# Fitting a minibinder to a GYD domain protein

How do you grip a surface where greasy side chains, charged groups and exposed backbone lie side by side? A binder has to cover the nonpolar parts without stranding polar atoms away from water. That is the problem posed by this site on a GYD domain-containing protein from a Dehalococcoidia bacterium.

The target sequence: MATYVTLVKFTSEGLKSIGDFGKEWEEGAKRVAQMGIKTIGAYGLLGPYNMMFIYEAPDEKAAASVPLSFSSRKGGAQMEPWTAIPLEEFVKLTGRLKG

The starting design, a 94-residue minibinder: SAVDFNNLDSEEDVARAANLLKQARRVAEQLARQRGRPVSLDDVVDLLDYVLEYQGADIVSFLESFISKVKEDSEENKEVKRLAKELLRVARRQ

In silico complex, binder last:
């Protein structure tokens, strides 16, 4: 199990149907749970992205399927999955890059 | 909100299918870049097949339905149709 973050940017068409977001989120969340996805958190963002979703997945294919499970929504959104590195591990990596 | 990806019956369903196809290519490309390797059409097919299975759909049926229904009324639609045809060829080899 590893941690992933998906960043979400609504399209202009997706914003026109934004009132349906809550229901579509619930349906998508059920679909991804069946794939073994464990939701850690989900947040609306005030910036260049509109939402982020933090989750654990059993493997990379399952994690990559999360954006696709929501991409069939009416109007659409652009979603970018990112692999997260635990802070302790990240600190070790940064220590190796400079002396 | 329920789309039968085995048989796309409306302009809305076709648009949702196009979004799914574009996102599948984009996600596969992003993952390949993160791993320092080129993306392949097999990567895109694998992601699509995985997701479509959870939605009760067959990837070959999905691609055939999309190709038969999508209108070539924009460059974007022409490009997505071209992508779908390439993916169908790969999917049939499997």

All structures and binding outcomes here are computed predictions, not measurements.

The binder's first helix runs across target Ala64, Pro67 and Leu68 toward a strand carrying target Pro81. Its second helix lies against target Met35, Lys61 and Ser65. Each variant carries replacements in the best binder so far, called the parent, and those replacements are kept only if it improves on that parent.

## The two contact helices

The first variant has glutamate in place of Gln30, isoleucine in place of Leu47 and asparagine in place of Tyr54. It is predicted to bind less strongly than the parent. In the parent, Gln30 hydrogen-bonds to the backbone of target Pro81, Leu47 rests on target Ala64 and Leu68, and Tyr54 covers target Gln34 and Met35. The variant cannot be placed reliably on the target, so the cause stays open.

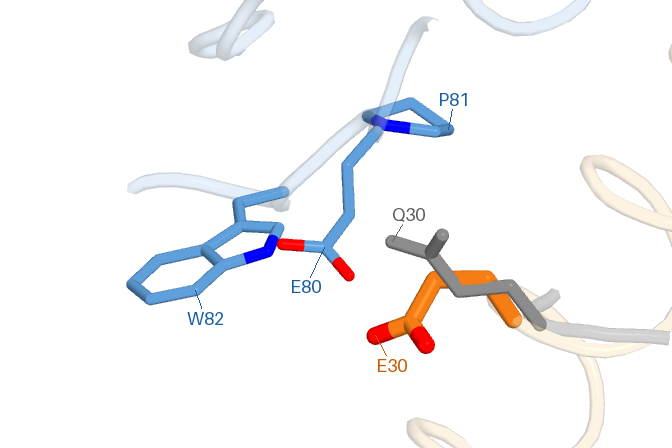
Glutamate (orange) in place of binder Gln30 (gray), with target Glu80, Pro81 and Trp82 in blue. Only one of the repeated predictions is pictured each time, with dashes for its possible hydrogen bonds; only those that persist from model to model count as bonds in the text.

For predicted binding, alanine in place of Arg16, methionine in place of Gln23 and phenylalanine in place of Leu31 are together beneficial. Where Leu31 only grazed the surface, Phe31 nestles against target Tyr4, Glu60, Ala63, Ala64 and Pro81. Met23 keeps glutamine's contact with target Leu68 and adds Pro67, while Ala16 meets target Arg73. Binder Gln34 also gains a hydrogen bond to target Thr83. Fuller nonpolar coverage probably helps, though no single replacement can claim the credit. All three are kept.

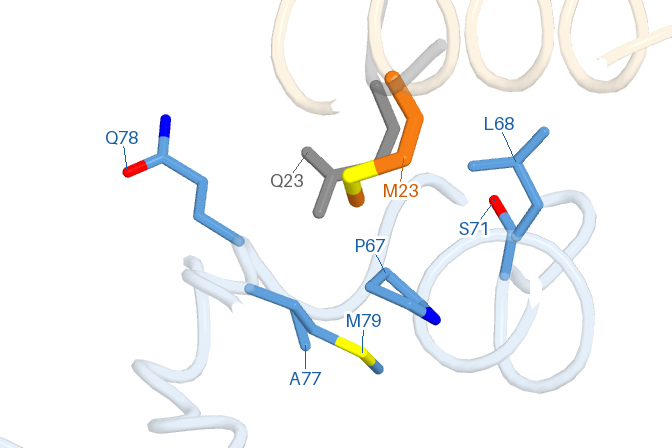
Methionine in place of binder Gln23, near target Pro67, Leu68, Ser71 and Met79.

Given leucine in place of Ala24 and valine in place of Phe31, the variant is expected to fall far short of the parent. No dependable bound structure emerges. Leucine may crowd the spot where Ala24 meets target Leu68, or valine may be too short to span the patch that Phe31 covers.

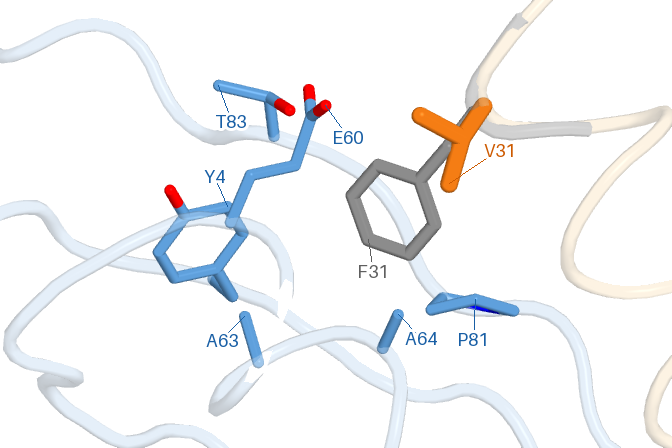
Valine in place of binder Phe31, overlaid on the parent's pose, with target Tyr4, Glu60, Ala63, Ala64 and Pro81.

With aspartate in place of Glu11, predicted affinity is about the same. Neither side chain makes lasting contact with the target from this first-helix position, and the charge is unchanged. The parent keeps Glu11.

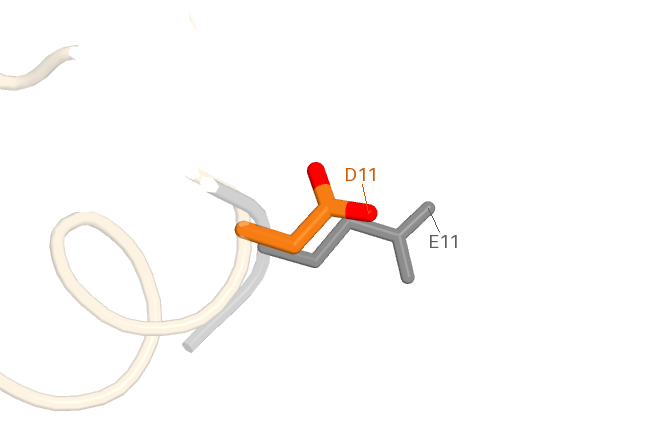
Aspartate in place of binder Glu11, with no target residue close enough to draw.

A variant with isoleucine in place of Met23 is predicted to bind less strongly than the parent. Methionine lies across target Pro67 and Leu68, whereas the variant's placement is uncertain. Both residues are hydrophobic, which suggests that shape matters: isoleucine branches beside the backbone and lacks methionine's flexible reach.

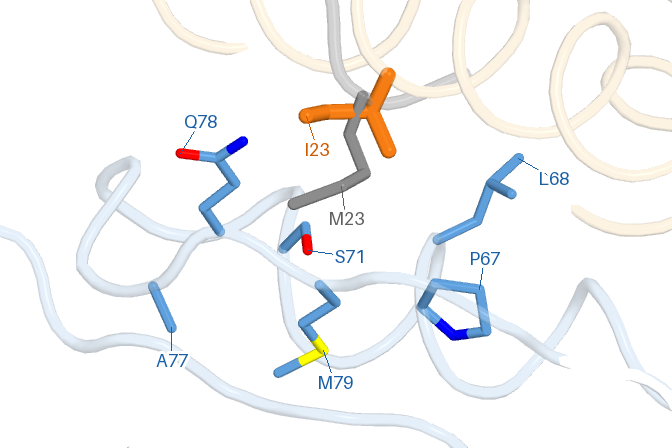
Isoleucine in place of binder Met23, facing target Pro67, Leu68, Ser71 and Met79.

## Around target Met35, Glu60 and Ala64

Lysine in place of Arg35, paired with histidine in place of Tyr54, benefits modelled binding. Lys35 preserves the salt bridge to target Glu60, and His54 stays on target Met35 while leaving target Gln34. Nearby, binder Tyr50 loses contact with target Ser65 but gains a hydrogen bond to the backbone of target Met35, and binder Leu47 trades target Leu68 for Lys61. The gain may come from this resettling of the second helix. Both replacements go forward.

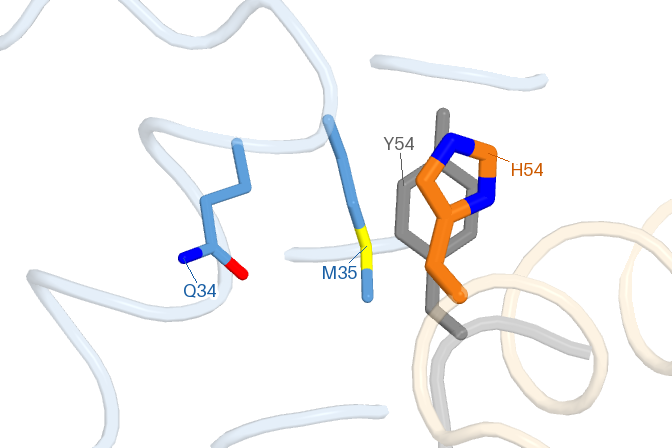
Histidine in place of binder Tyr54, beside target Gln34 and Met35.

Given methionine in place of Gln30 and glycine in place of Tyr50, the variant is expected to trail the parent. Met30 touches target Pro81 and Trp82 but gives up glutamine's backbone hydrogen bond. Glycine loses tyrosine's hold on target Met35, Lys61 and Ala62, and binder Ala24 slips off target Leu68. The missing tyrosine is a likely cause, although the pair does not isolate it.

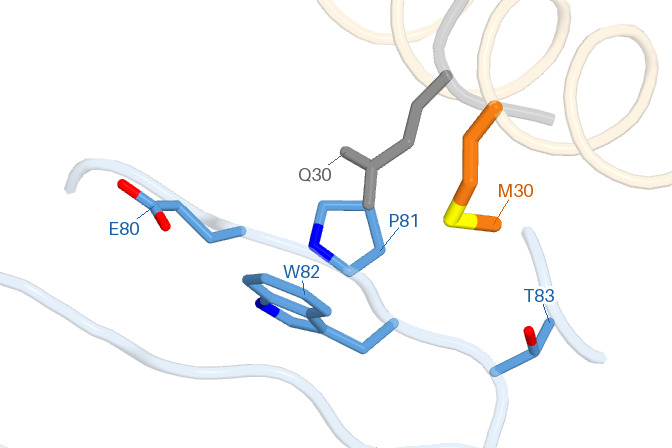
Methionine in place of binder Gln30, alongside target Glu80, Pro81, Trp82 and Thr83.

With glutamine in place of Leu47, computed affinity is higher. Leucine touched target Lys61 and Ala64, and glutamine retains only Ala64, while binder Gln34 picks up target Trp82. The local contacts do not explain the gain, though a polar side chain may suit the charged neighborhood. Gln47 joins the parent.

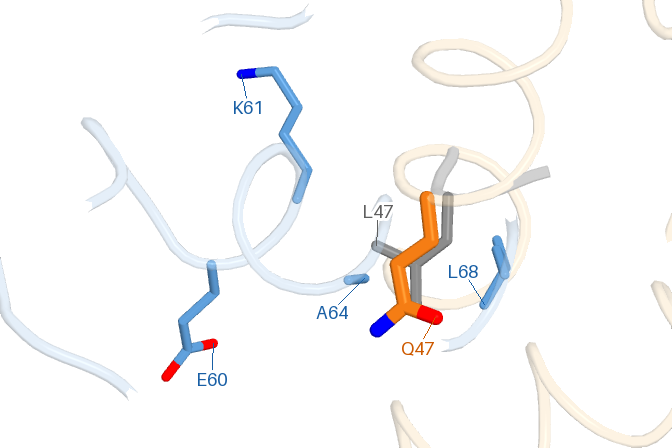
Glutamine in place of binder Leu47, near target Glu60, Lys61, Ala64 and Leu68.

## From the Pro81 strand to the Lys74 loop

The next variant has leucine in place of Asn19 and arginine in place of Gln34, and is predicted to bind far less strongly than the parent. Asn19 only brushes target Ser71, Lys74 and Gly75, while binder Gln34 hydrogen-bonds to the backbone of target Pro81 and Thr83 and to the Thr83 side chain. Arginine might disrupt that arrangement, but the variant has no trustworthy pose and either replacement could be responsible.

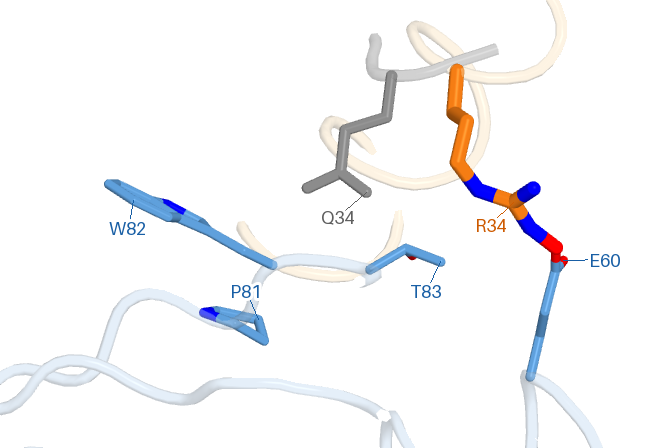
Arginine in place of binder Gln34, with target Glu60, Pro81, Trp82 and Thr83.

For predicted binding, valine in place of Gln30 with histidine in place of Val51 makes little difference. Val30 still touches target Pro81 but loses the hydrogen bond and the contact with target Glu80. His51 keeps target Met35 and Leu68 while exchanging Ser65 for Ser69. A new salt bridge from binder Arg26 to target Glu80 may offset any loss. Neither replacement is kept.

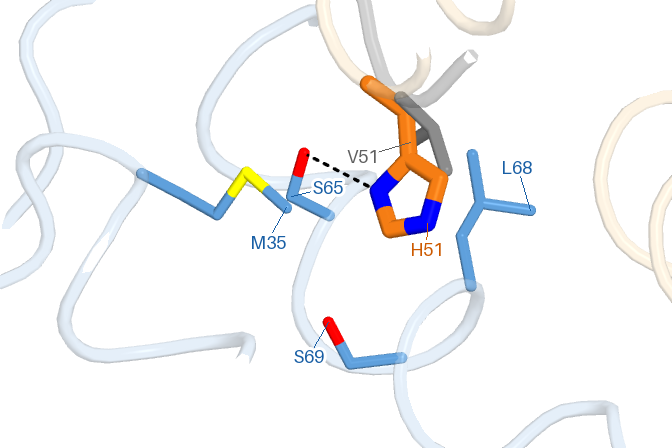
Histidine in place of binder Val51, among target Met35, Ser65, Leu68 and Ser69.

Given leucine in place of Asn19 alone, the variant is expected to fall far below the parent. Leucine, like asparagine, merely skims target Lys74 and Gly75, and binder Arg37 even gains a salt bridge to target Glu60. The contacts do not account for the drop. It does show that the earlier pairing could have suffered without any harm from Arg34.

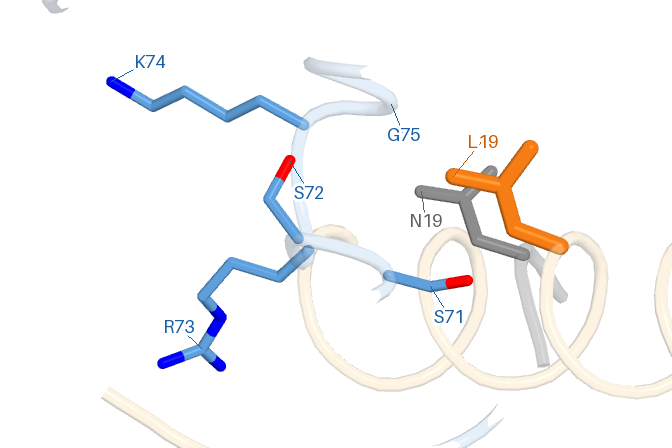
Leucine in place of binder Asn19, next to the target stretch from Ser71 to Gly75.

## Along the target's Leu68 helix

With valine in place of Leu20, phenylalanine in place of Gln47 and leucine in place of His54, predicted affinity is lower. Val20 hardly reaches target Leu68, Phe47 spreads from target Ala64 onto the charged Glu60 and Lys61, and Leu54 remains on target Met35. Elsewhere, binder Tyr50 loses its hydrogen bond, and binder Ala24 and Gln34 part from target Leu68 and Trp82, respectively. These scattered losses suggest that the binder sits less snugly.

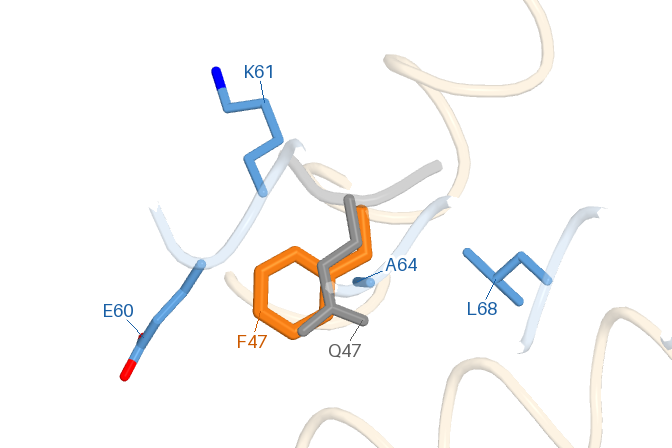
Phenylalanine in place of binder Gln47, near target Glu60, Lys61, Ala64 and Leu68.

Valine in place of Leu20, this time with phenylalanine in place of Val39, is beneficial for computed binding. Position 20 moves from target Leu68 to Ser72. Position 39, in a binder loop, has no stable target contact before or after. Binder Glu12 now meets target Lys74, Phe31 regains target Ala63, and Arg37 forms a salt bridge with target Glu60. Phe39 might act through the binder's own fold, but the two effects cannot be separated. Both are carried forward.

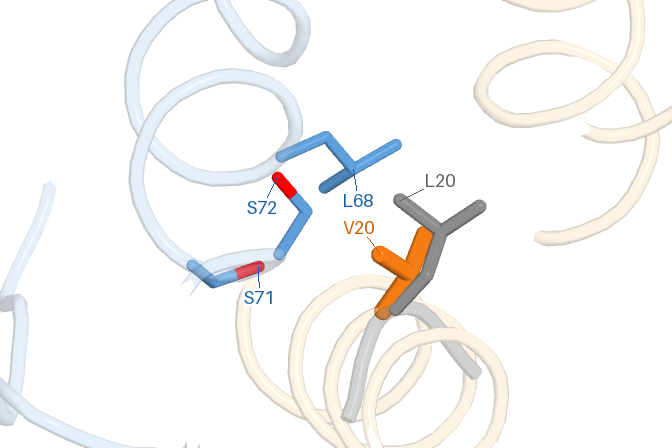
Valine in place of binder Leu20, with target Leu68, Ser71 and Ser72.

## Between target Met35 and Ala62

A variant with phenylalanine in place of Tyr50 is predicted to bind less strongly than the parent. The ring still lies against target Met35, Lys61 and Ala62, but without the hydroxyl it cannot hydrogen-bond to the Met35 backbone. So clean a comparison suggests that this bond contributes in its own right.

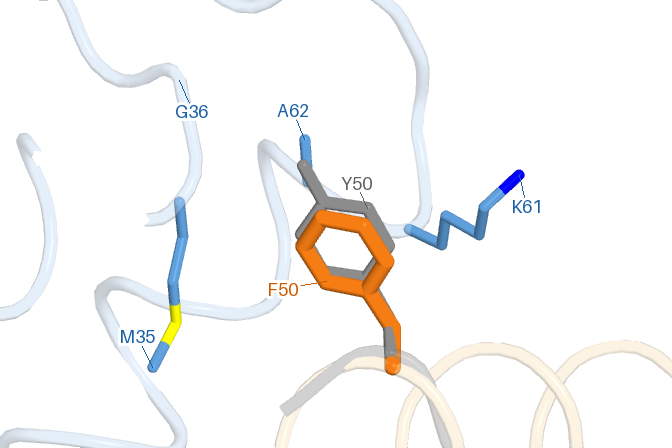
Phenylalanine in place of binder Tyr50, beside target Met35, Gly36, Lys61 and Ala62.

Given isoleucine in place of Val3 and lysine in place of Tyr50, the variant is expected to lag far behind the parent. Val3, in the binder's opening loop, normally touches target Ser72. The variant has no reliable bound arrangement. Lysine offers neither tyrosine's flat ring nor its hydroxyl, making it a plausible cause, though Ile3 may contribute.

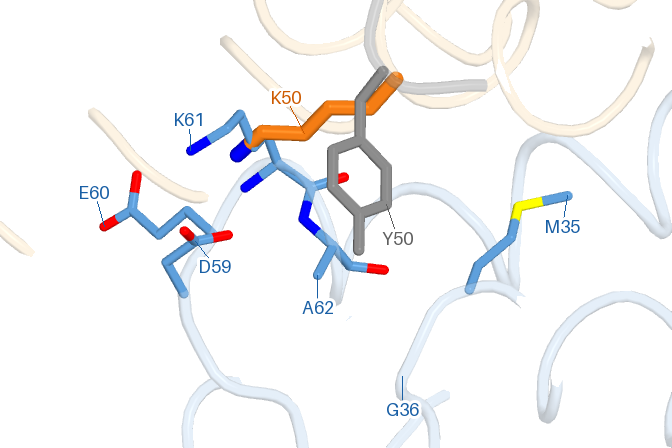
Lysine in place of binder Tyr50, overlaid on the parent's pose, with target Met35, Gly36, Lys61 and Ala62.

## Across target Pro67 and Ser71

With isoleucine in place of Met23, lysine in place of Gln34 and phenylalanine in place of Tyr50, modelled affinity is far lower. By now Met23 reaches target Pro67, Leu68, Ser71 and Met79, and isoleucine misses Ser71. Lys34 touches target Thr83 without glutamine's hydrogen bonds, and Phe50 again lacks the bond to target Met35. Ile23 and Phe50 are each unfavorable alone, so lysine's share is unclear.

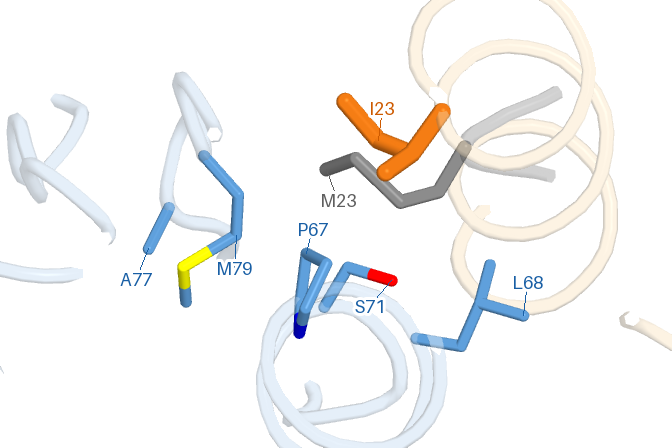
Isoleucine in place of binder Met23, with target Pro67, Leu68, Ser71, Ala77 and Met79.

A variant with isoleucine in place of Val20 is predicted to bind about as strongly as the parent. Isoleucine gives up target Ser72 and only grazes Leu68 and Ser71, suggesting that close packing here is dispensable. Val20 stays.

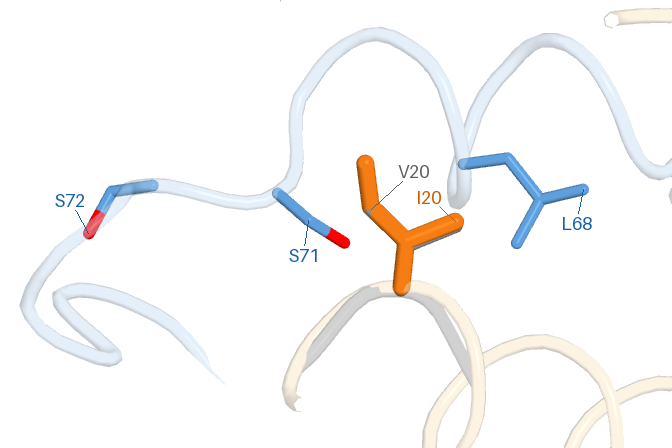
Isoleucine in place of binder Val20, near target Leu68, Ser71 and Ser72.

For predicted binding, valine in place of Met23 with tyrosine in place of Ala24 is very harmful. Of methionine's target partners, Val23 retains only Pro67. Tyr24 keeps target Leu68 and adds Ala64, but despite some new contacts elsewhere, binder Glu12, Val20 and Phe31 lose target Lys74, Ser72 and Ala63, respectively. Valine probably leaves surface uncovered, and the bulky tyrosine may shift the helix.

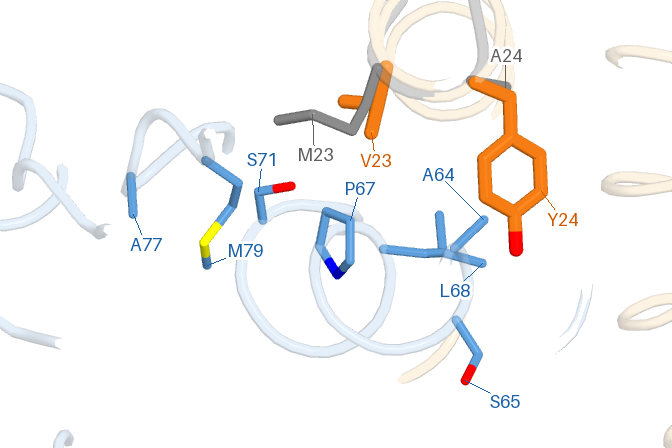
Valine in place of binder Met23 and tyrosine in place of binder Ala24, with target Ala64, Pro67, Leu68, Ser71 and Met79.

## The whole interface

The best design is the parent established by Val20 and Phe39, which also carries Ala16, Met23, Phe31, Lys35, Gln47 and His54. Its interface is modelled with confidence, and it is predicted to bind far better than the starting design.

Its sequence: SAVDFNNLDSEEDVAAAANVLKMARRVAEQFARQKGRPFSLDDVVDQLDYVLEHQGADIVSFLESFISKVKEDSEENKEVKRLAKELLRVARRQ

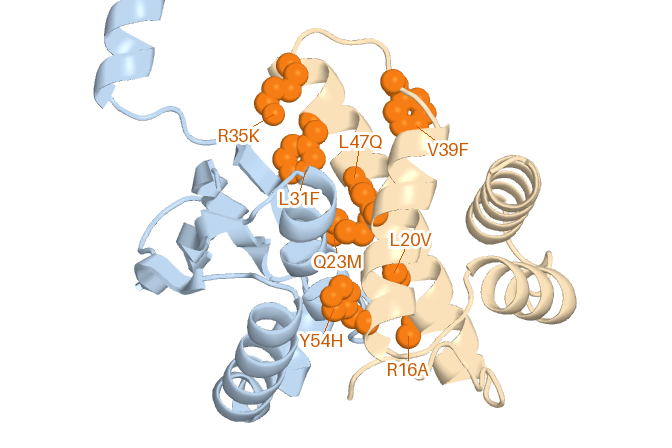
The final complex, with the target in pale blue, the binder in pale orange and side chains that differ from the start as orange spheres.

The predictions favor a first helix with a closely fitted nonpolar face. That means a long, flexible methionine at binder position 23 over target Pro67, Leu68 and Met79, a small alanine at 24, valine at 27, and an aromatic ring at 31 reaching target Tyr4 and Pro81. The evidence for 24 and 31 comes from combined replacements, and that for 27 from contacts alone.

Around this core, they favor polar groups that meet the target's backbone: binder Gln34 at target Pro81 and Thr83 and, more directly tested, the hydroxyl of binder Tyr50 at target Met35. Glutamine is preferred to leucine at binder position 47. Binder Lys35 and Arg37 complement target Glu60, as binder Glu12 does target Lys74.

Binder positions 11 and 20 appear tolerant of conservative changes, and 30 and 51 tolerate one joint change. The predictions argue against β-branched residues at 23, against removing the ring or hydroxyl at 50 and, more tentatively, against bulk at 24. They also strongly disfavor leucine in place of Asn19, a reminder that a residue with little target contact is not necessarily free to change.